# Side-chain replacements in a minibinder against SdhE

The binding site on the FAD assembly factor SdhE from Sphingomonadales poses a mixed chemical problem. Methionine, isoleucine and leucine side chains lie among charged residues, and part of the surface is loop with backbone groups available for hydrogen bonding. A binder has to cover the nonpolar patches while accommodating their polar neighbours.

Target sequence: MLPDEELKRLHWRAHHRGTREADMMVGGFFDAHCASWNADERALFSRLLDEQDVDIMAWAIGTAEAPERFAGPMIDALKRLDYIRIAR

Starting minibinder, 90 residues: SSFASATKRERELIKEIKRRFGDVDVDKIAYGVKEAKELKTKEGLQLLDLASKVIELWEEGAEPEVLRYLMRLLAEELEKYAEAVIKAQQ

This is the structural model for those sequences.
């Protein structure tokens, strides 16, 4: 899959979670970070999107610990919650 | 009271949560914040971190629906934490 096609698919998946808050959190995270991702990071994000939104949001908020398979800079960035700010 | 012992920013947050949701127990939320600071359990410290992030998002501007979701969640978790602490002391 070409990178542009992969990013378009990831964009759609990130923004169609089924609740407004999940769309904005997961979609907002994708929008803020996708330009910096290499292939391994895009694959990791794809696997994150396979998880349930209640789990992803609990990890981002800090009410649950992310599994070791996701430990690293991406989860650290997700936990910052700075990607849901209104643009200045 | 627990409300009076909270920081100014925490008191402002608790008041805003009450204004938005109406059905929250301000005394229990304030108690949860106070006990989280005193007991320093992992769960309590995680809730204080969440409260700090919510305060920052509120002050700097965040998407209104996400902020509302986070404020509701924080309130519910603090009430639940406070209830657990009260029960553990009985």
């Amino acid at each position: 899959m070409l990178p542009d096609e992969e990013l378009k698919r990831l964009h759609w998946r990130a923004h169609h979670r089924g609740t407004r808050e999940a769309d904005m959190m997961v979609g907002g995270f994708f929008d803020a970070h996708c330009a910096s991702w290499n292939a391994d990071e895009r694959a990791l994000f794809s696997r994150l999107l396979d998880e349930q939104d209640v789990d992803i949001m609990a990890w981002a908020i800090g009410t649950a610990e992310a599994p070791e398979r996701f430990a690293g800079p991406m989860i650290d960035a997700l936990k910052r919650l700075d990607y849901i700010r209104i643009a200045r | 009271s627990s409300f009076a012992s909270a920081t100014k920013r925490e008191r402002e947050l608790i008041k805003e949560i009450k204004r938005r949701f109406g059905d929250v127990d301000v005394d229990k939320i304030a108690y949860g914040v106070k006990e989280a600071k005193e007991l320093k359990t992992k769960e309590g410290l995680q809730l204080l971190d969440l409260a700090s992030k919510v305060i920052e998002l509120w002050e700097e501007g965040a998407e209104p629906e996400v902020l509302r979701y986070l404020m509701r969640l924080l309130a519910e978790e603090l009430e639940k934490y406070a209830e657990a602490v009260i029960k553990a002391q009985q």

All structures and binding outcomes described here are computed, and none is measured.

In the starting design, binder helix 3 places L50 against target I61, K53 at the backbone of target K79, and L57 against target L81, I84 and R85. The following binder loop runs alongside the target's C-terminal loop. Helix 4 then covers target R20, E21, M24, M25, M57 and I61. Each mutant is made from the running best and compared with it.

## A62W

After A62W, the binder is predicted to bind more loosely. Binder A62 lies in the loop between helices 3 and 4, where it grazes target I84, R85 and I86. With tryptophan there, no reliable bound arrangement emerges, possibly because the indole needs more room than the loop allows. The starting design remains the running best.

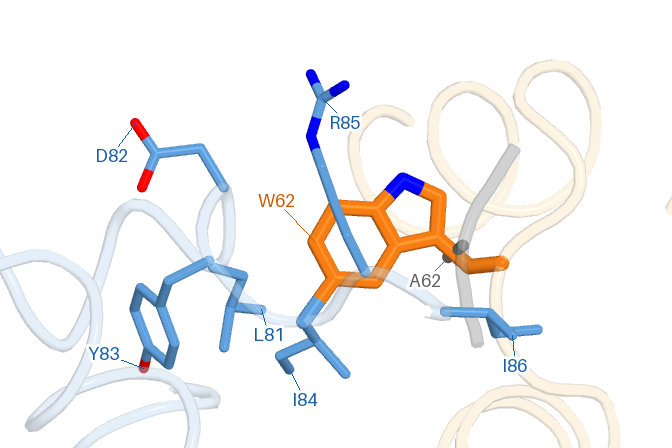
A62W is shown with the old side chain in gray, the new one in orange, and target L81, D82, Y83, I84, R85 and I86 in blue. Here and below, any dashes link polar atoms that lie close in one sampled model; the description keeps to bonds found in a majority of the models.

## E60R

Carrying E60R, the design is predicted to be a much stronger binder than the running best. Binder E60, at the end of helix 3, forms a salt bridge with target R85, whereas R60 lies against target I86. The adjoining loop also changes partners: binder G61 moves its backbone hydrogen bond from target I86 to A87, and binder E63 gains packing and a backbone hydrogen bond with target R85. Arginine's long aliphatic stem suits an isoleucine neighbour, and this contact and the altered backbone pairing plausibly outweigh the lost salt bridge. E60R is carried forward.

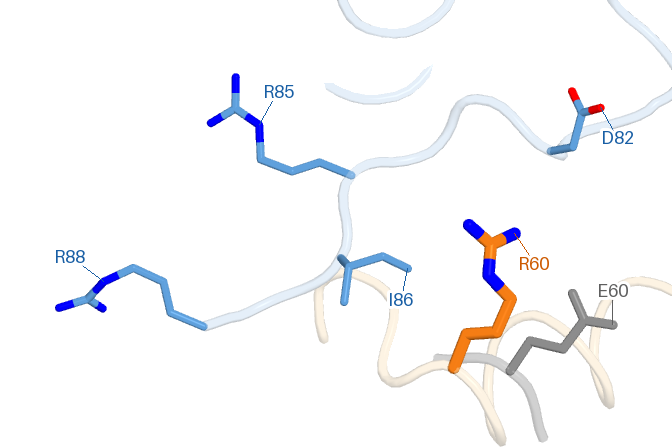
E60R is shown with target D82, R85, I86 and R88.

## Y69H

In this binder, Y69H is predicted to reduce binding. Binder Y69, on helix 4, rests against target E21, M25 and M57. Histidine keeps E21 and M57 but loses M25, suggesting that its smaller, more polar ring covers the methionines less well. A new salt bridge between binder K42 and target E65 does not make up the difference.

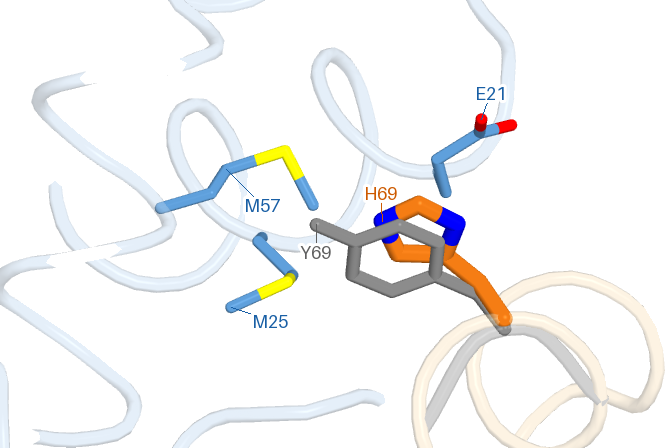
Y69H is shown with target E21, M25 and M57.

## Y69Q

The prediction for Y69Q is a large loss in affinity. Glutamine puts a flexible, polar amide where the tyrosine ring meets target E21, M25 and M57, and the mutant cannot be placed on the target with confidence. Methionine associates favourably with aromatic rings, so removal of the ring is a plausible cause.

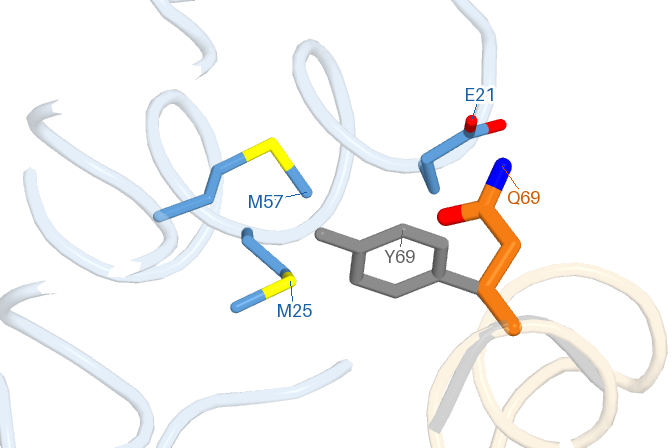
Y69Q is laid onto the earlier design's pose, with target E21, M25 and M57 drawn.

## Y69V

Variant Y69V is predicted to be strongly affinity-lowering. Valine still touches target E21 but reaches neither M25 nor M57. Hydrophobic character alone therefore seems insufficient at this position, where the side chain also has to extend from helix 4 to the methionines. Y69 is retained.

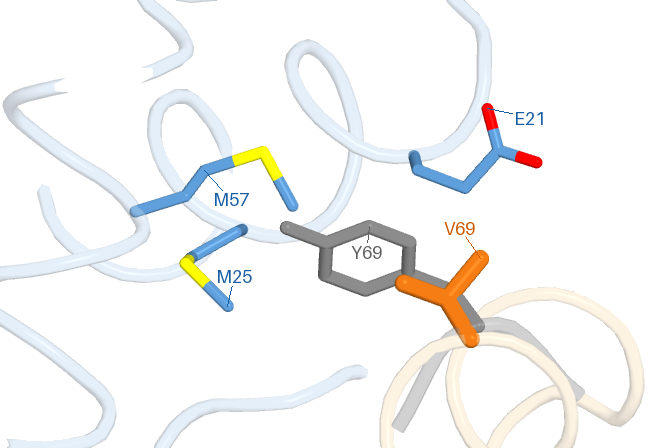
Y69V is shown with target E21, M25 and M57.

## E63Y

After E63Y, the binder is expected to bind far more loosely. Binder loop residue E63 contacts target M24, R85 and A87, and pairs its backbone with that of R85. Tyrosine preserves the hydrogen bond and the M24 and A87 contacts but no longer packs against R85. It also removes a negative charge beside that arginine, which may matter even though E63 forms no modelled salt bridge.

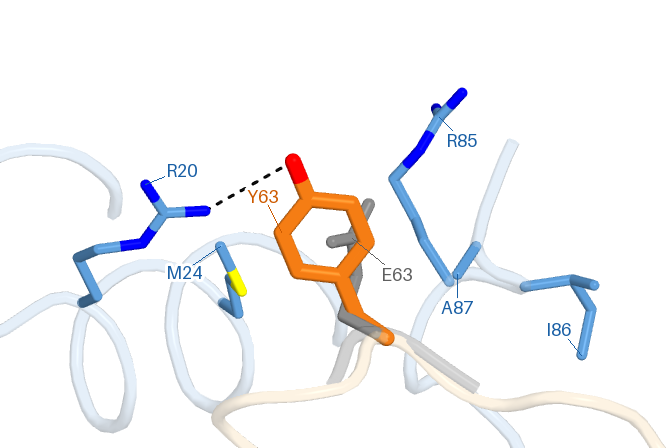
E63Y is shown with target R20, M24, R85, I86 and A87.

## E65K

Carrying E65K, the design is modelled as a weaker binder than the running best. Binder E65, near the start of helix 4, lies against target R20 and forms a salt bridge with it. Lysine maintains the packing, but the salt bridge disappears. Exchanging an attractive charge pair for adjacent positive charges is the likely cost, and glutamate stays.

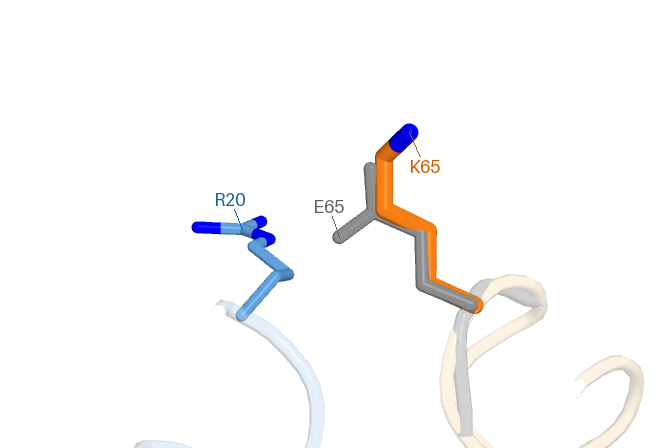
E65K is shown with target R20.

## K53Q

In this binder, K53Q is expected to reduce binding sharply. Binder K53, on helix 3, donates a hydrogen bond to the backbone of target K79 and lies along target R80 and L81. The mutant has no dependable bound pose. Glutamine can also donate hydrogen bonds, but it is shorter and uncharged, and may engage that backbone carbonyl poorly.

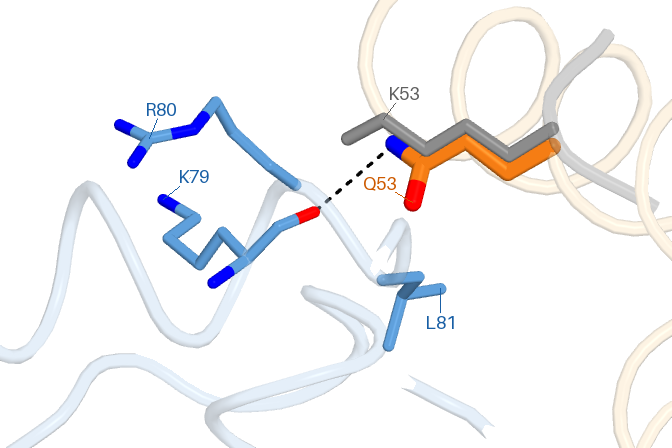
K53Q is shown with target K79, R80 and L81.

## G61V

For G61V, the computed result is a large loss in affinity. Binder G61 follows helix 3 and makes a backbone hydrogen bond with target A87. With valine, the position of the binder on the target becomes uncertain. Glycine adopts backbone angles that a β-branched residue resists, so the replacement may distort the turn that presents this bond.

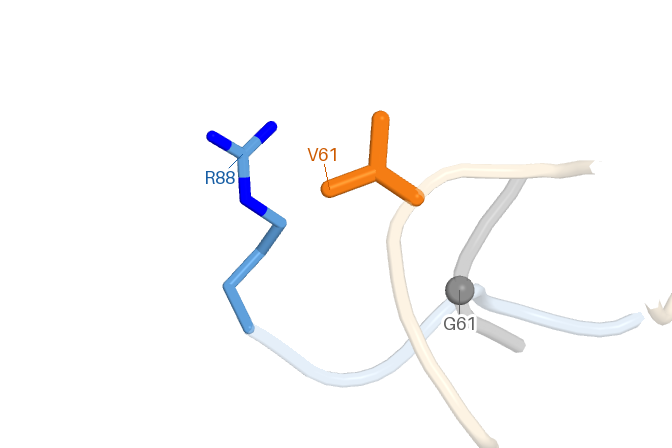
G61V is shown with target R88.

## P64L

Variant P64L is computed to be affinity-lowering. Binder P64 begins helix 4 and only brushes target A87, while leucine makes no persistent target contact. So small a change in contacts hardly explains the result. Proline may instead help by restraining the backbone where the loop enters the helix.

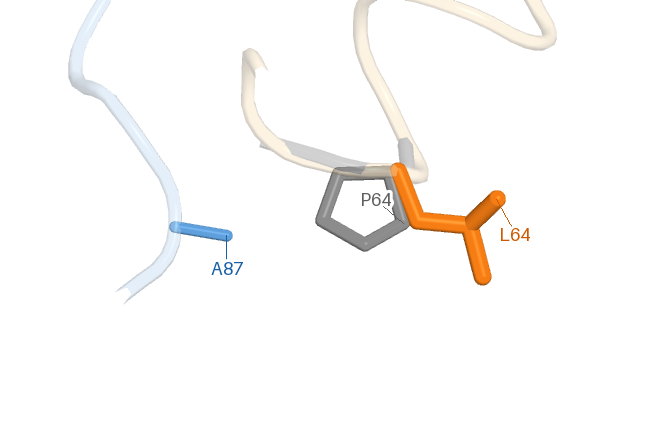
P64L is shown with target A87.

## A62L

After A62L, the binder is predicted to bind much more loosely. In the running best, binder A62 lightly touches target I84, R85, I86 and A87, and the leucine mutant yields no trustworthy complex. Together with the tryptophan result on the starting design, this suggests that a small side chain lets the binder and target loops approach closely. Alanine is kept.

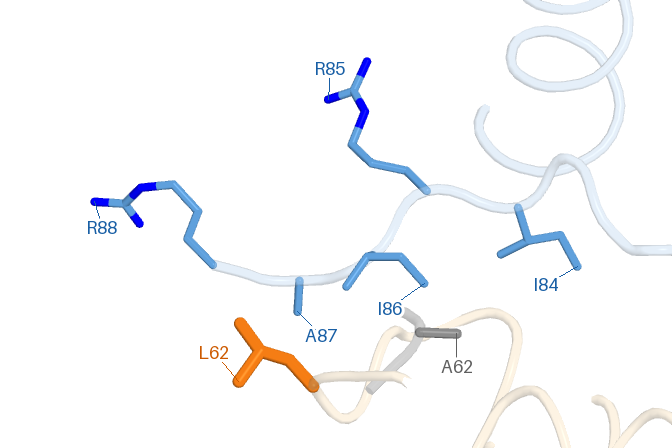
A62L is laid onto the earlier design's pose, with target I84, R85, I86, A87 and R88 drawn.

## G61L

Carrying G61L, the design is expected to be a far weaker binder than the running best. No convincing pose is obtained, so the fate of the backbone hydrogen bond to target A87 is unknown. Leucine lacks valine's β-branch yet also fares badly, which points to a need for glycine's small size or conformational freedom.

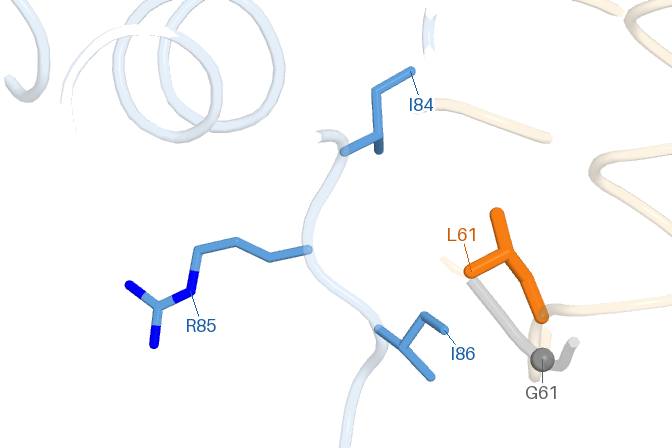
G61L is shown with target I84, R85 and I86.

## L50V

In this binder, L50V reduces predicted binding. Both leucine and valine contact target I61 from helix 3, but in the mutant, binder K53 loses its packing against target R80. The shorter side chain may seat the helix a little differently, with an effect felt one turn away. L50 is retained.

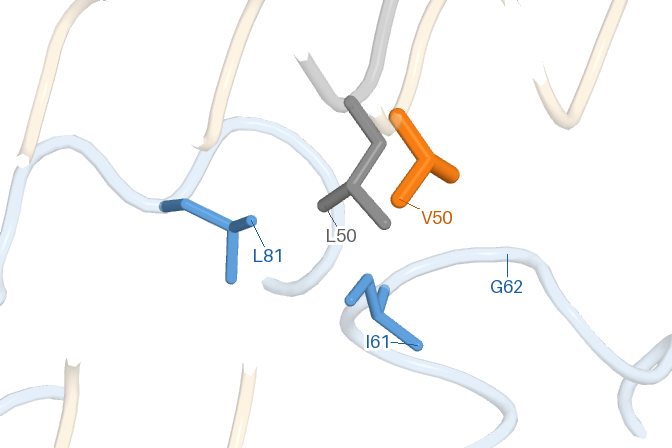
L50V is shown with target I61, G62 and L81.

## E63Q

The computed assessment of E63Q is a large drop in affinity. Glutamine keeps the contacts with target M24 and R85, including the backbone hydrogen bond, but loses target A87. Elsewhere, binder K42 gains a salt bridge with target E65. Because glutamine is close to glutamate in shape, and tyrosine is also poorly tolerated, the missing negative charge is a reasonable common explanation.

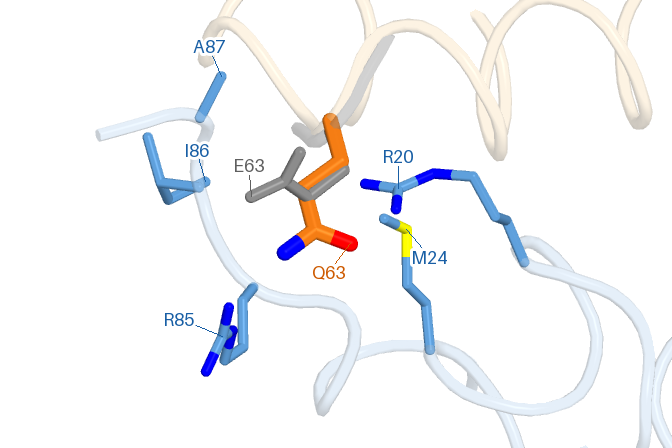
E63Q is shown with target R20, M24, R85, I86 and A87.

## K53M

Variant K53M is modelled as strongly affinity-lowering, and its bound arrangement is unresolved. Methionine resembles the lysine stem that lies along target R80 and L81, but its side chain cannot donate a hydrogen bond to the backbone of target K79. Taken with K53Q, this suggests that the terminal ammonium group matters.

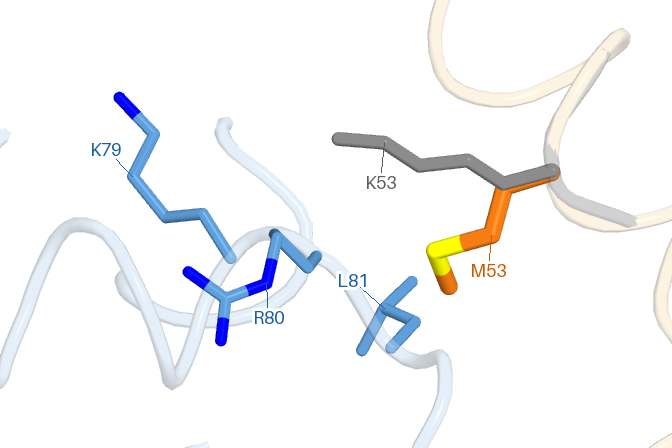
K53M is laid onto the earlier design's pose, with target K79, R80 and L81 drawn.

## Y69M

After Y69M, the binder is predicted to bind less tightly. Methionine reaches target E21 and M57 but misses M25, as histidine does. Both fare better than valine, which also loses M57, and glutamine, which has no reliable pose. The series suggests that predicted binding depends on how well this position covers the target methionines.

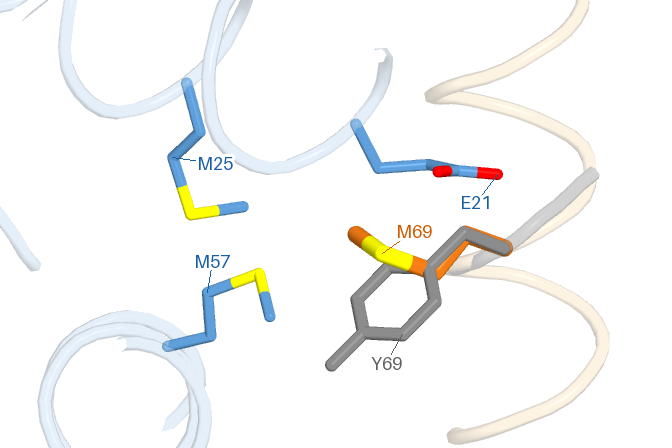
Y69M is shown with target E21, M25 and M57.

## L73V

Carrying L73V, the design is modelled as a stronger binder than the running best. Binder L73, on helix 4, sits against target I61, and valine does the same, so the contacts do not account for the gain. One possibility is that a smaller side chain fits more easily where binder L50 and L70 already meet that isoleucine. L73V is carried forward alongside E60R.

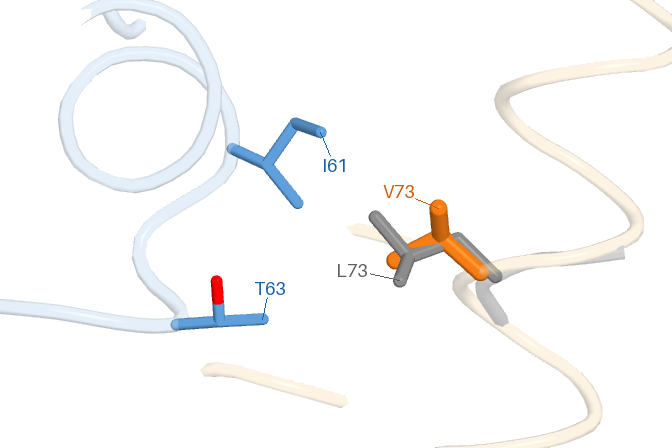
L73V is shown with target I61 and T63.

## K53Y

In this binder, K53Y is predicted to reduce binding greatly. The lysine that bonds to the backbone of target K79 and contacts R80 and L81 gives way to a rigid, neutral ring, and no credible pose results. As with glutamine and methionine, the likely shortfall is the lack of a charged donor on a long, flexible chain. K53 is retained.

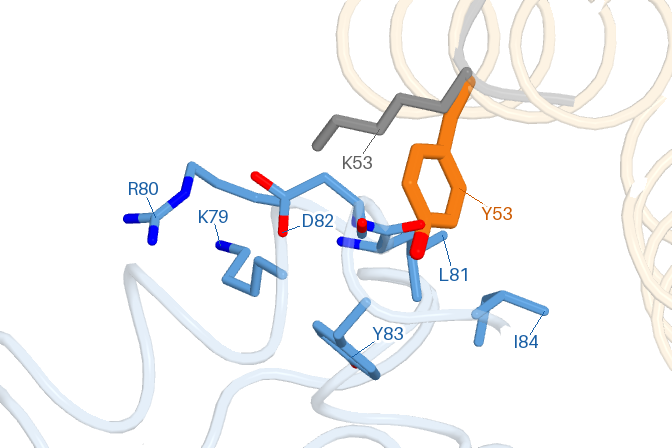
K53Y is laid onto the earlier design's pose, with target K79, R80, L81, D82, Y83 and I84 drawn.

## E60R/L73V and the preferences of the site

The best design overall is E60R/L73V, which has a confidently modelled interface and is predicted to bind far better than the starting design.

Final sequence: SSFASATKRERELIKEIKRRFGDVDVDKIAYGVKEAKELKTKEGLQLLDLASKVIELWERGAEPEVLRYLMRVLAEELEKYAEAVIKAQQ

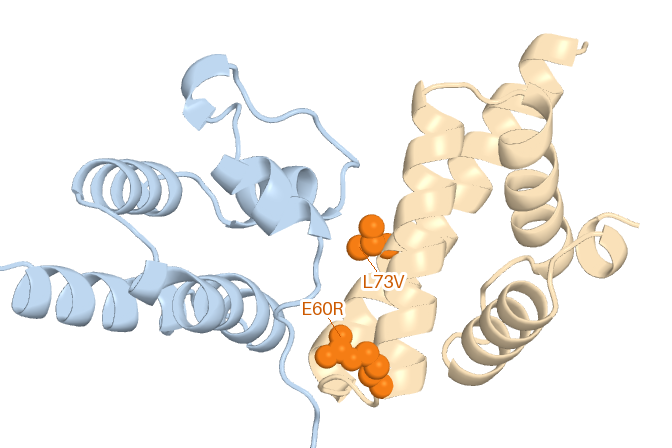
The whole final complex is shown with the target in pale blue, the binder in pale orange, and the side chains changed by E60R/L73V as orange spheres.

The predictions favor a nonpolar centre with side chains sized to their positions. Binder L50, Y69, L70 and V73 gather around target I61, with leucine preferred over valine at 50 and the reverse at 73. Position 69 is best served by tyrosine, which also spans target E21, M25 and M57. Binder L57 meets target I84, V66 meets target M24, M25 and I84, and E77 touches target T63, although these binder positions and L70 are not varied.

Around that centre, the predictions favor lysine at binder position 53 for the backbone of target K79, glutamate at 63 beside target R85, and glutamate at 65 opposite target R20. At binder position 60, arginine against target I86 is preferred to a salt-bridging glutamate, so charge matching alone is an incomplete guide. Binder G61, A62 and P64 appear to support a compact turn that pairs with the target backbone at R85 and A87. The changes to avoid, on these predictions, are added bulk at binder positions 61 and 62, loss of the proline at 64, removal or reversal of charge at 53, 63 and 65, and a smaller side chain at 69.